The surface this binder covers is a stretch of β-strands, with neighbouring loops and the edge of a helix, on a dinitrogenase iron-molybdenum cofactor biosynthesis protein from Methanococcaceae. Every structure and binding effect described here is a computed prediction, with nothing measured.

Target sequence: MKIAIPMESDKICSHFGKSPYFLIAEIDDDKKEIVNTQIIDNVPCDGQGHGKAINILLNEKPDAILYINMGNNSIENLSKKSIELYKCETEEIDKNIKLYLEGKLEKIQN

Starting minibinder, 83 residues: NFLPLEFEGEETFEVKGKPVDMKFKARTLKVKDTMYALAEPTLKIDGKERPMPASVKYDEKEASEKKLSEKIKNKVIKKLKNQ

Folding the sequences together gives this model.
Amino acid sequence: MKIAIPMESDKICSHFGKSPYFLIAEIDDDKKEIVNTQIIDNVPCDGQGHGKAINILLNEKPDAILYINMGNNSIENLSKKSIELYKCETEEIDKNIKLYLEGKLEKIQN
Amino acid sequence: NFLPLEFEGEETFEVKGKPVDMKFKARTLKVKDTMYALAEPTLKIDGKERPMPASVKYDEKEASEKKLSEKIKNKVIKKLKNQ
């Protein structure tokens, strides 16, 4: 299982579409633990802000995204691609991953 | 908590015949067993400034401001060449 998390500095970025980076974490479903990570750069917004940044993320084929705020258009587009969306409770990356693994984050239905 | 190390840098270089002034602040962190430097460069090209996020993986042999600044610069050069 692979999850993606928008990040800025060492915290979750509050705005998914403006996130400078994405953390990609591979999860061992049986052990409920991270087995690998990578960080990918977002593409700079060129004033359009539509779709280009998210295409790099989608190439990683995440199964789920943990986020704080996300625009309705992004929610719709990601849901159509069968990507699960979970709302974060804090800015702390480790805490939200732990909550996700424990099944305690709110899954967003669209 | 991650292992934050913050540092700043400036570089001037040329890509596709255009001078680029780069200023950045970088933060280091470790996620699981992988070390990263996350840079937030601001590039000045043709009188316009723009951000260009740049992250690099590094190992302990590369754990210095000089070596990380070079890796960040090289990644920015590569990204600009691909535009």

Mutations are always in the binder. Each mutant is made from and compared with the parent, the best design so far.

## Mutant 1

Arg27, on a strand, hydrogen-bonds to target Ser9 and forms a salt bridge with target Asp10. Tyr36, on the next strand, hydrogen-bonds to target Thr37 and Gln38, while Asn1 has no steady contact. What is the predicted binding outcome of Asn1→Gln, Arg27→Tyr and Tyr36→Phe?

Result: No meaningful shift, so the parent stays. Tyr27 only rests on target Ser9, and Phe36 lies across target Thr37, Gln38 and Ile39. The lost polar contacts seem dispensable, or are offset by gains elsewhere.

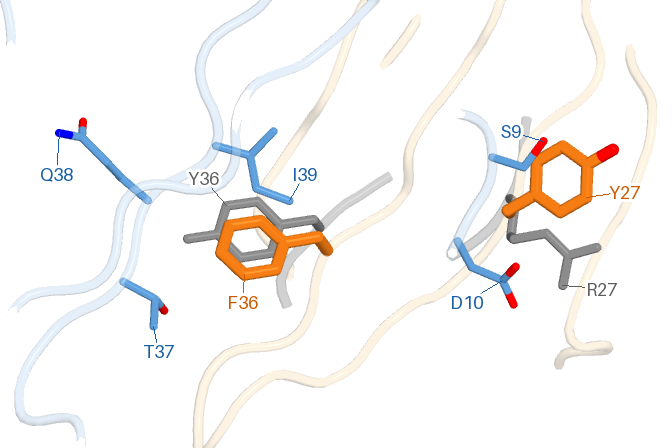
Tyr36→Phe and Arg27→Tyr, with old side chains gray, new ones orange, and target Ser9, Asp10, Thr37, Gln38 and Ile39 blue. The close-ups each come from a single predicted structure, whose polar contacts are dashed; only those that persist from model to model count as bonds in the text.

## Mutant 2

Ser55, on a strand, sits against target Tyr21 and hydrogen-bonds to target Asp41. Phe2 grazes target Asp94, and Thr34 grazes target Thr37. Do Phe2→Gly, Thr34→Leu and Ser55→Glu raise, lower or preserve predicted binding?

Result: They lower it greatly, leaving no reliable pose. A carboxylate facing target Asp41 may be repelled, though the other mutations could contribute.

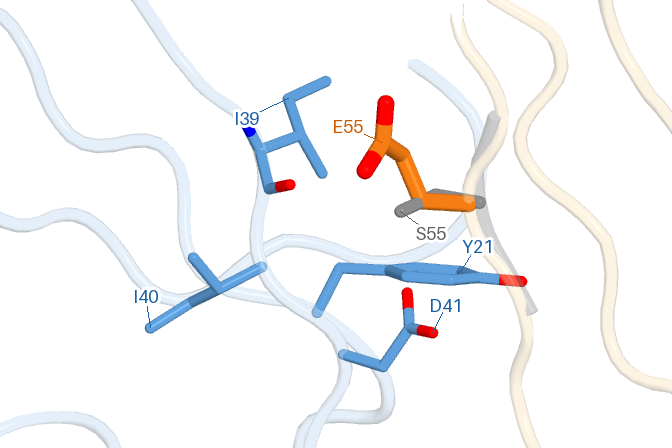
Ser55→Glu overlaid on the parent's pose, near target Tyr21, Ile39 and Asp41.

## Mutant 3

Arg27 meets target Ser9 and Asp10. In the binder's loops, Ala39 bonds through its backbone to target Tyr21, and Ala54 brushes target Tyr21 and Asp41. What do Arg27→Leu, Ala39→Phe and Ala54→Asp do to the modelled interaction?

Result: They loosen it severely, and no dependable pose emerges. Lost polar bonds, crowding and an acid near target Asp41 are all plausible causes.

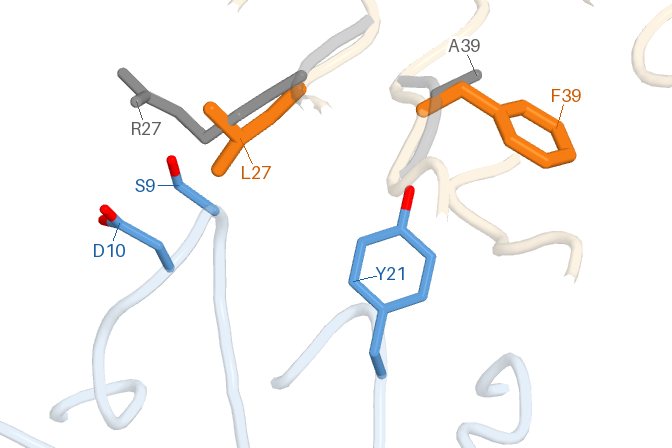
Arg27→Leu and Ala39→Phe overlaid on the parent's pose, near target Ser9, Asp10 and Tyr21.

## Mutant 4

Val31, at the end of a strand, touches target Leu23 and Thr37, and Lys32, in the following loop, touches target Ile34. With Val31→Ile and Lys32→Tyr, would you expect a stronger or weaker binder?

Result: Stronger, by prediction, and this becomes the parent. Ile31 packs against target Met7 and Leu23, while Tyr32 spans target Ile34 and the helix residue Ile97. Together they probably bury this hydrophobic patch more fully.

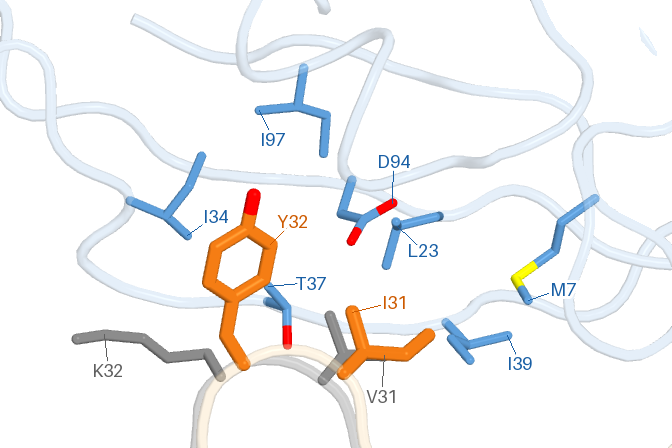
Val31→Ile and Lys32→Tyr among target Met7, Leu23, Ile34, Thr37 and Ile97.

## Mutant 5

Ile31 contacts target Met7 and Leu23, and Tyr36 lies along target Thr37 to Ile39. What is the predicted outcome of Ile31→Val and Tyr36→His?

Result: A large reduction. Val31 trades target Met7 for Thr37, and His36 keeps only target Ile39. Shrinking both side chains likely leaves the strands poorly covered.

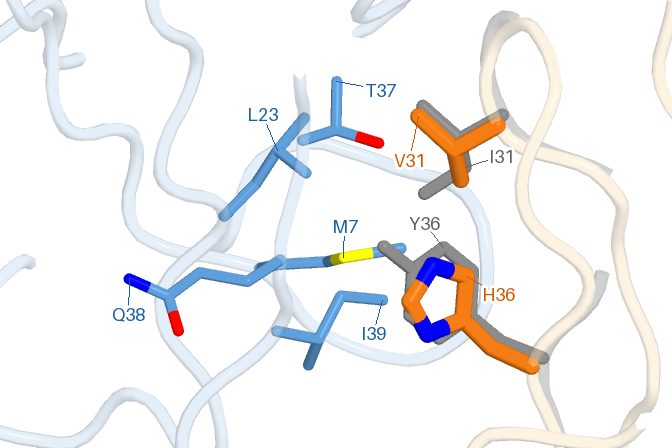
Ile31→Val and Tyr36→His beside target Met7, Leu23, Thr37, Gln38 and Ile39.

## Mutant 6

Tyr36 and the strand residue Lys57 both lean on target Gln38 and bond to the backbone of target Thr37. Do Tyr36→Leu and Lys57→Arg raise, lower or preserve computed binding?

Result: They lower it. Arg57 retains its bond, but Leu36 touches only target Ile39, and neither reaches target Gln38. Position 36 appears to need a broad, flat ring.

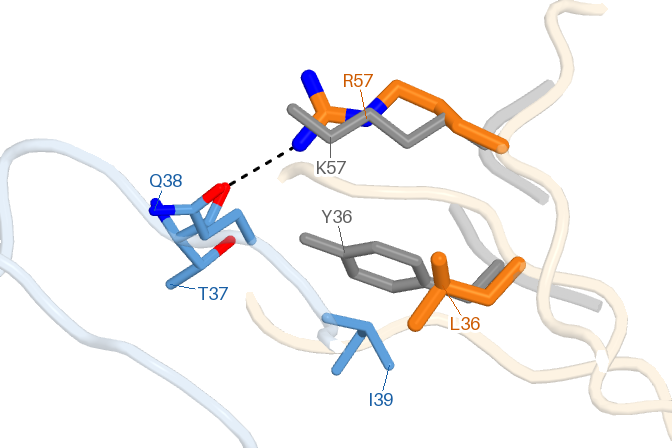
Tyr36→Leu and Lys57→Arg opposite target Thr37, Gln38 and Ile39.

## Mutant 7

Leu38, on a strand, nestles among target Ser9, Tyr21 and Ile39. Ser55 shares the last two and bonds to target Asp41, which also pairs with the binder's helical Lys75. What do Leu38→Trp, Ser55→Trp and Lys75→Arg do to the modelled interaction?

Result: They loosen it sharply, and the binder shifts. Arg75 keeps the salt bridge, but Trp55 gives up target Asp41 and takes over the leucine's site, leaving Trp38 only target Ser9. There is probably too little room for both rings.

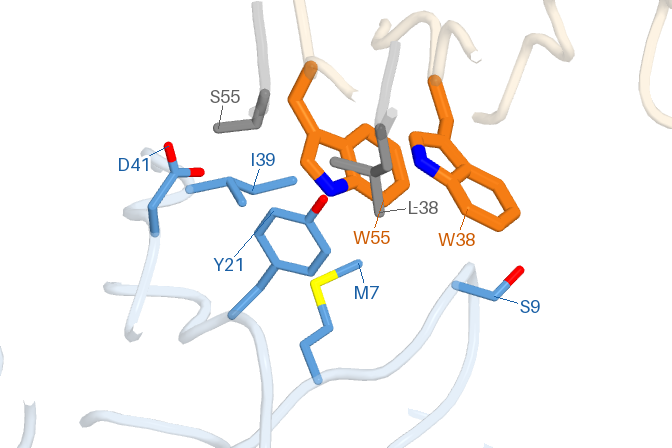
Ser55→Trp and Leu38→Trp around target Met7, Ser9, Tyr21, Ile39 and Asp41.

## Mutant 8

Leu38 bridges target Ser9, Tyr21 and Ile39, while Ala54 skims target Tyr21 and Asp41. Would Leu38→Ile and Ala54→Phe give a stronger or weaker binder?

Result: Weaker, as modelled. Ile38 retains only target Tyr21. Phe54 bonds to that tyrosine through its backbone, but the binder's Ala39 and Pro53 lose contact with it. Isoleucine branches closer to the backbone and may lack leucine's reach.

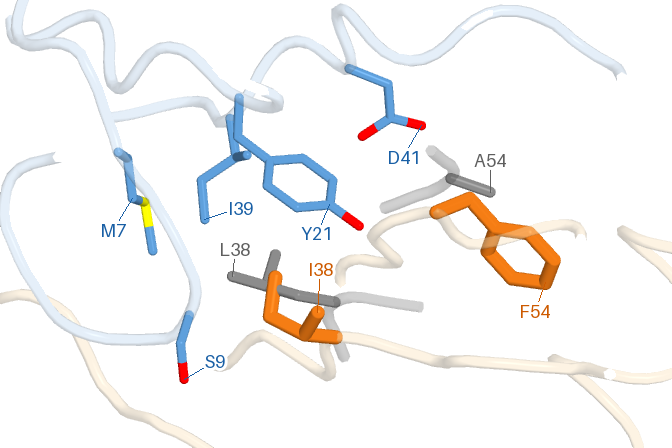
Leu38→Ile and Ala54→Phe near target Ser9, Tyr21, Ile39 and Asp41.

## Mutant 9

Leu38 has the same partners, and Lys79, on the binder's helix, pairs with target Asp41. What is the predicted outcome of Leu38→Trp and Lys79→Arg?

Result: A reduction. Arg79 preserves the salt bridge, and Trp38 spreads over target Met7, Ser9, Asp10 and Tyr21. However, it misses target Ile39, and the binder's Arg27 loses its salt bridge. Fit seems to matter more here than bulk.

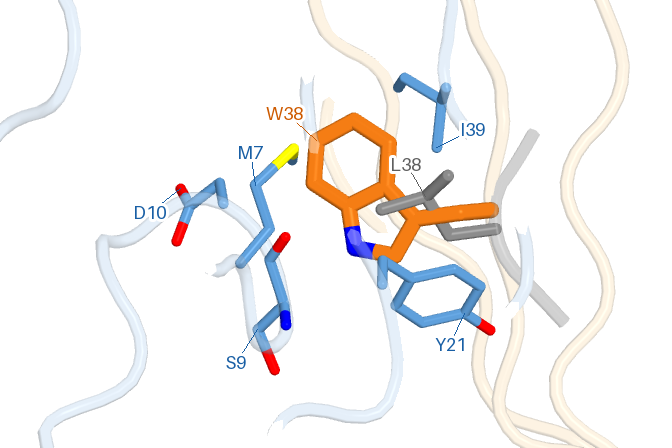
Leu38→Trp beside target Met7, Ser9, Asp10, Tyr21 and Ile39.

## Mutant 10

Arg27 pairs with target Asp10 and Lys79 with target Asp41. Tyr32 covers target Ile34 and Ile97, and the loop residue Glu40 sits near the like-charged target Glu8. Do Arg27→Ser, Tyr32→Leu, Glu40→Asp and Lys79→Ile raise, lower or preserve predicted binding?

Result: They preserve it, and the parent stays. Both salt bridges go, and Leu32 swaps target Ile97 for Val35. Perhaps in compensation, Asp40 hydrogen-bonds to target Tyr21, Ile79 meets target Val43, and the binder's Arg50 pairs with target Asp46.

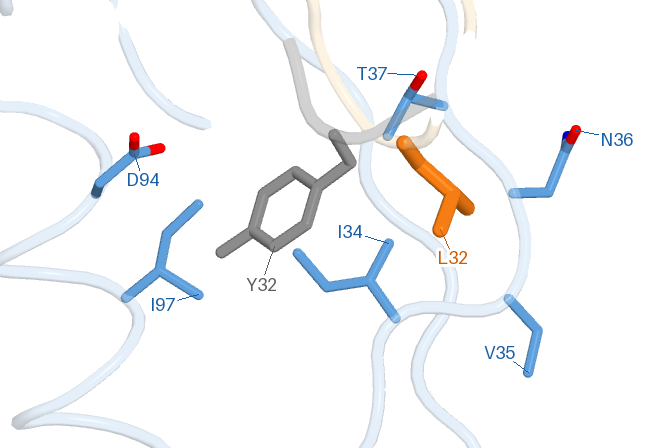
Tyr32→Leu near target Ile34, Val35 and Ile97.

## Mutant 11

Arg27 bonds to target Ser9 and Asp10, Ser55 bonds to target Asp41, and Leu38 packs against target Tyr21 and Ile39. What do Arg27→Leu, Leu38→Met and Ser55→Leu do to the computed interaction?

Result: They loosen it drastically, with no trustworthy pose. Leucine side chains cannot hydrogen-bond, which may leave those polar target residues without partners.

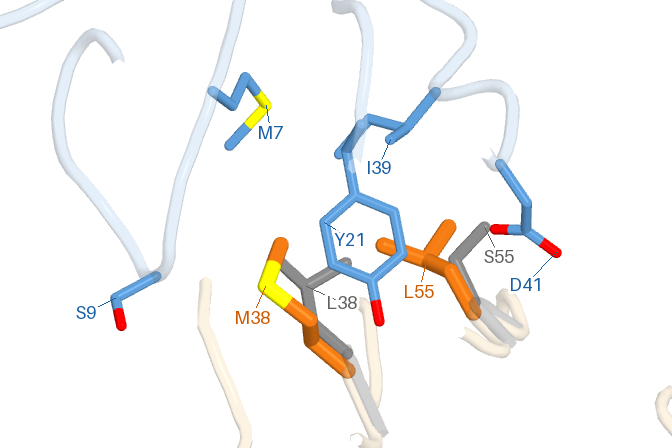
Leu38→Met and Ser55→Leu overlaid on the parent's pose, near target Ser9, Tyr21, Ile39 and Asp41.

## Mutant 12

Arg27 engages target Ser9 and Asp10, and Tyr36 bonds to target Thr37 and Gln38. Glu40 lies near target Glu8, and Pro51 brushes target Pro44. Would Arg27→Gln, Tyr36→Phe, Glu40→Asp and Pro51→Glu give a stronger or weaker binder?

Result: Stronger, by prediction, and all four carry forward. Gln27 keeps the bond to target Ser9, Phe36 covers target Thr37 to Ile39, and Glu51 still hardly touches the target. The shorter Asp40 exchanges a likely repulsion for a hydrogen bond to target Tyr21, a plausible gain that is not tested alone.

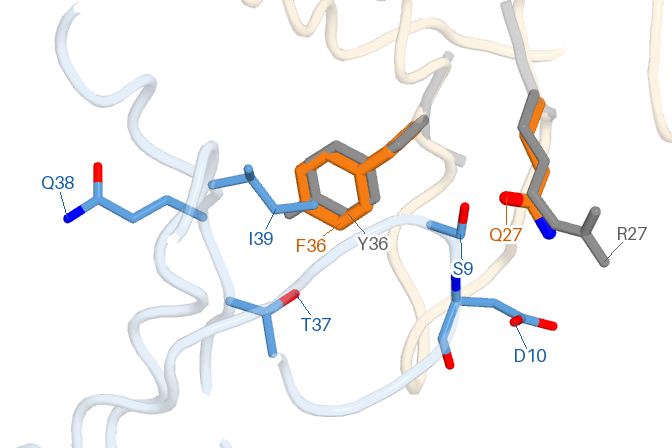
Tyr36→Phe and Arg27→Gln facing target Ser9, Asp10, Thr37, Gln38 and Ile39.

## Mutant 13

Gln27 bonds to target Ser9, Leu38 contacts target Ser9, Tyr21 and Ile39, and Ala39 bonds through its backbone to target Tyr21. What is the predicted outcome of Gln27→Asn, Leu38→Val and Ala39→Tyr?

Result: A large reduction. Asn27 scarcely reaches target Ser9, and Val38 keeps only target Tyr21. Tyr39 holds its backbone bond, but the binder's Asp40 loses its bond to the same tyrosine. Shortened reach probably accounts for part of the loss.

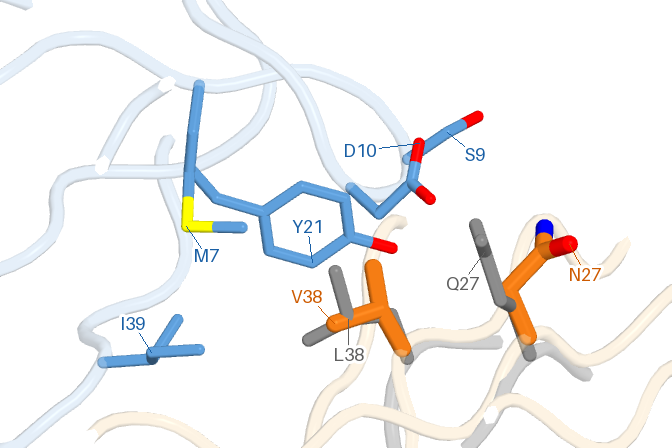
Leu38→Val and Gln27→Asn near target Ser9, Tyr21 and Ile39.

## Mutant 14

The strand residues Glu8, Glu11 and Lys57 make no steady target contact in this parent. Do Glu8→Pro, Glu11→Met and Lys57→Gln raise, lower or preserve modelled binding?

Result: They raise it, giving a new parent. Pro8 and Met11 make no steady contact, and Gln57 only grazes target Thr37, so their contacts do not explain the gain. The effect may be indirect, since the backbones of the binder's Ile31 and Asp40 now bond to target Thr37 and Tyr21 respectively, while Ala39 lets go.

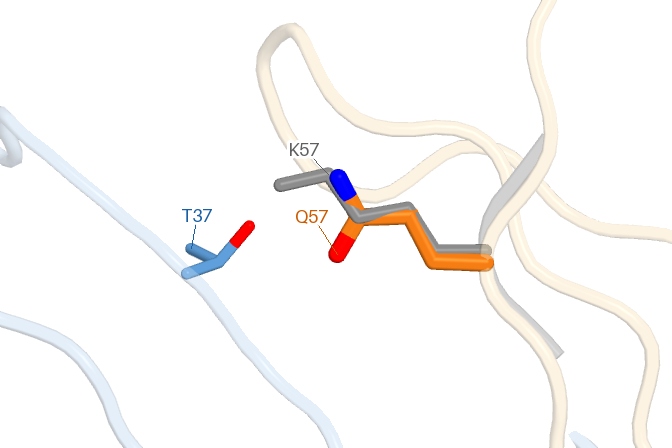
Lys57→Gln beside target Thr37.

## Mutant 15

Tyr32 rests on target Ile34 and Ile97, and Ser55 bonds to target Asp41. What do Tyr32→Phe and Ser55→Asp do to the predicted interaction?

Result: They loosen it severely, and no reliable pose remains. Phenylalanine keeps the ring, so the likelier cause is an acid facing target Asp41, as in mutant 2.

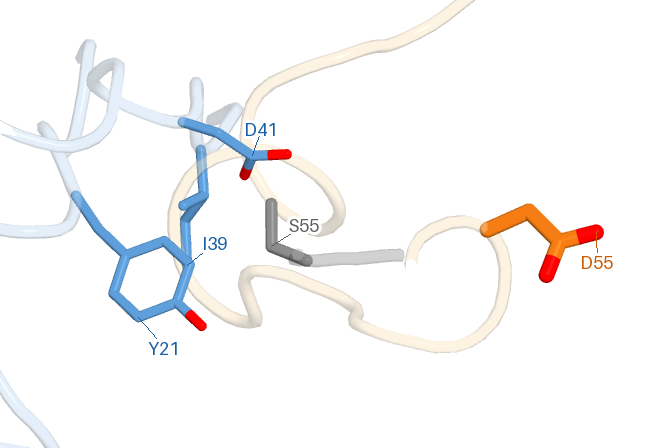
Ser55→Asp overlaid on the parent's pose, near target Tyr21, Ile39 and Asp41.

## Mutant 16

Gln27 bonds to target Ser9, while Asp21, on the same binder strand, has no steady target contact. Would Asp21→Leu and Gln27→Met give a stronger or weaker binder?

Result: Much weaker, by prediction, with no convincing pose. Methionine lacks the bonding amide, but Tyr27 does without that bond in mutant 1, so Leu21 may also be disturbing the binder's fold.

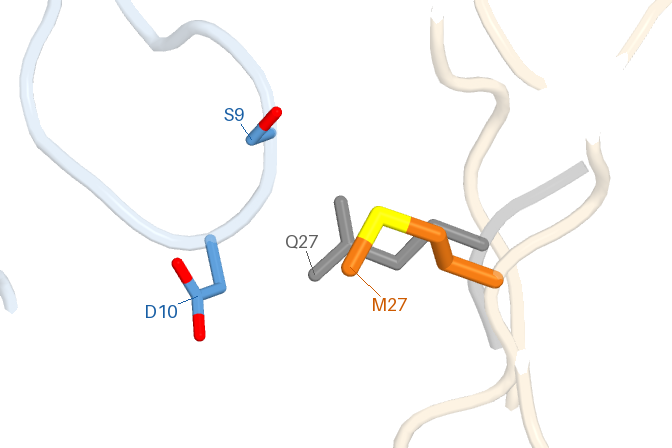
Gln27→Met overlaid on the parent's pose, near target Ser9 and Asp10.

## Mutant 17

Leu38 packs against target Ser9, Tyr21 and Ile39, and Ala39 brushes that tyrosine. Ser55 and Lys79 both hold target Asp41. What is the predicted outcome of Leu38→Ala, Ala39→Gly, Ser55→Arg and Lys79→Arg?

Result: A large reduction, with no dependable pose. Alanine probably leaves a cavity, and arginine may be too bulky at position 55 despite its complementary charge.

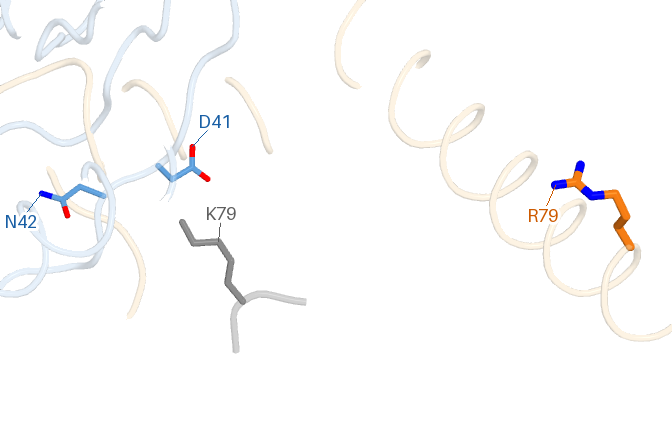
Lys79→Arg overlaid on the parent's pose, near target Asp41 and Asn42.

## Mutant 18

Gln27 bonds to target Ser9, Tyr32 covers target Ile34 and Ile97, and Lys79 pairs with target Asp41. The loop residue Asp59 has no steady contact. Do Gln27→Ser, Tyr32→Leu, Asp59→Lys and Lys79→Ile raise, lower or preserve computed binding?

Result: They lower it greatly, and no credible pose is found. Ser27, Leu32 and Ile79 are tolerated in mutant 10, so the charge reversal at position 59 or the different parent may be responsible.

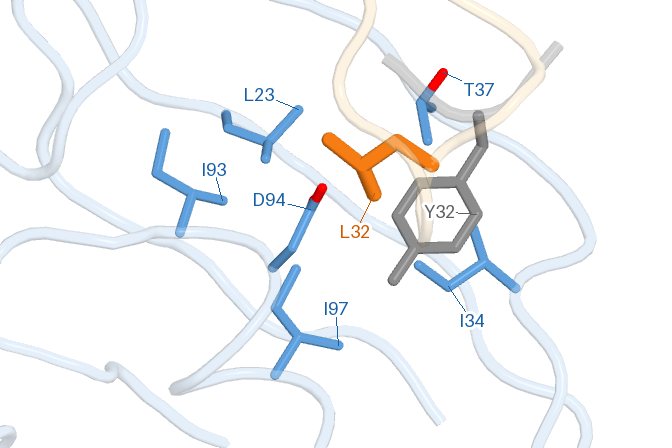
Tyr32→Leu near target Leu23, Ile34, Thr37 and Ile97.

## What the target asks of a binder

The best design overall is mutant 14, which also inherits the mutations of mutants 4 and 12. It is predicted to bind far better than the start, with a confidently modelled interface.

Final sequence: NFLPLEFPGEMTFEVKGKPVDMKFKAQTLKIYDTMFALADPTLKIDGKEREMPASVQYDEKEASEKKLSEKIKNKVIKKLKNQ

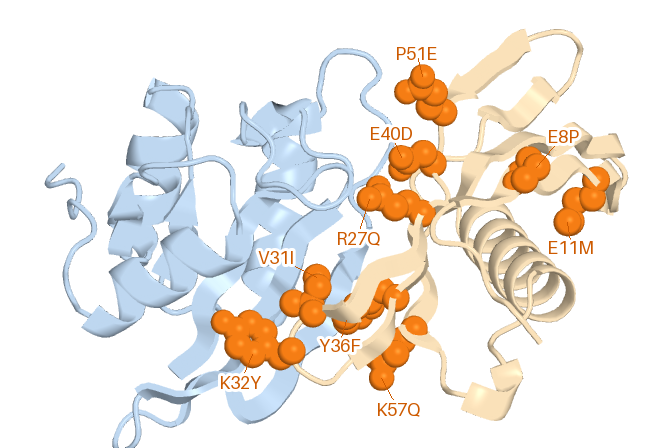
The final complex, with the target pale blue, the binder pale orange, and side chains that differ from the start as orange spheres.

Since mutations always come in groups, each preference is an inference. The predictions favor hydrophobic cover along the target's strands: binder Ile31 on target Met7 and Leu23, Tyr32 on target Ile34 and Ile97, and phenylalanine or tyrosine at position 36 across target Thr37 to Ile39. Binder position 38 suits leucine, wedged among target Ser9, Tyr21 and Ile39, and every replacement comes with weaker predicted binding.

Around this core, they favor well-placed polar groups, with binder Gln27 reaching target Ser9 and Asp40 meeting target Tyr21. The salt bridge to target Asp10 appears optional. Target Asp41 is best served by the small hydroxyl side chain of binder Ser55, with Lys75 and Lys79 alongside. The changes to avoid, by these predictions, are acidic or bulky residues at binder position 55, histidine or leucine at 36, and anything at 38 that loses touch with target Ile39.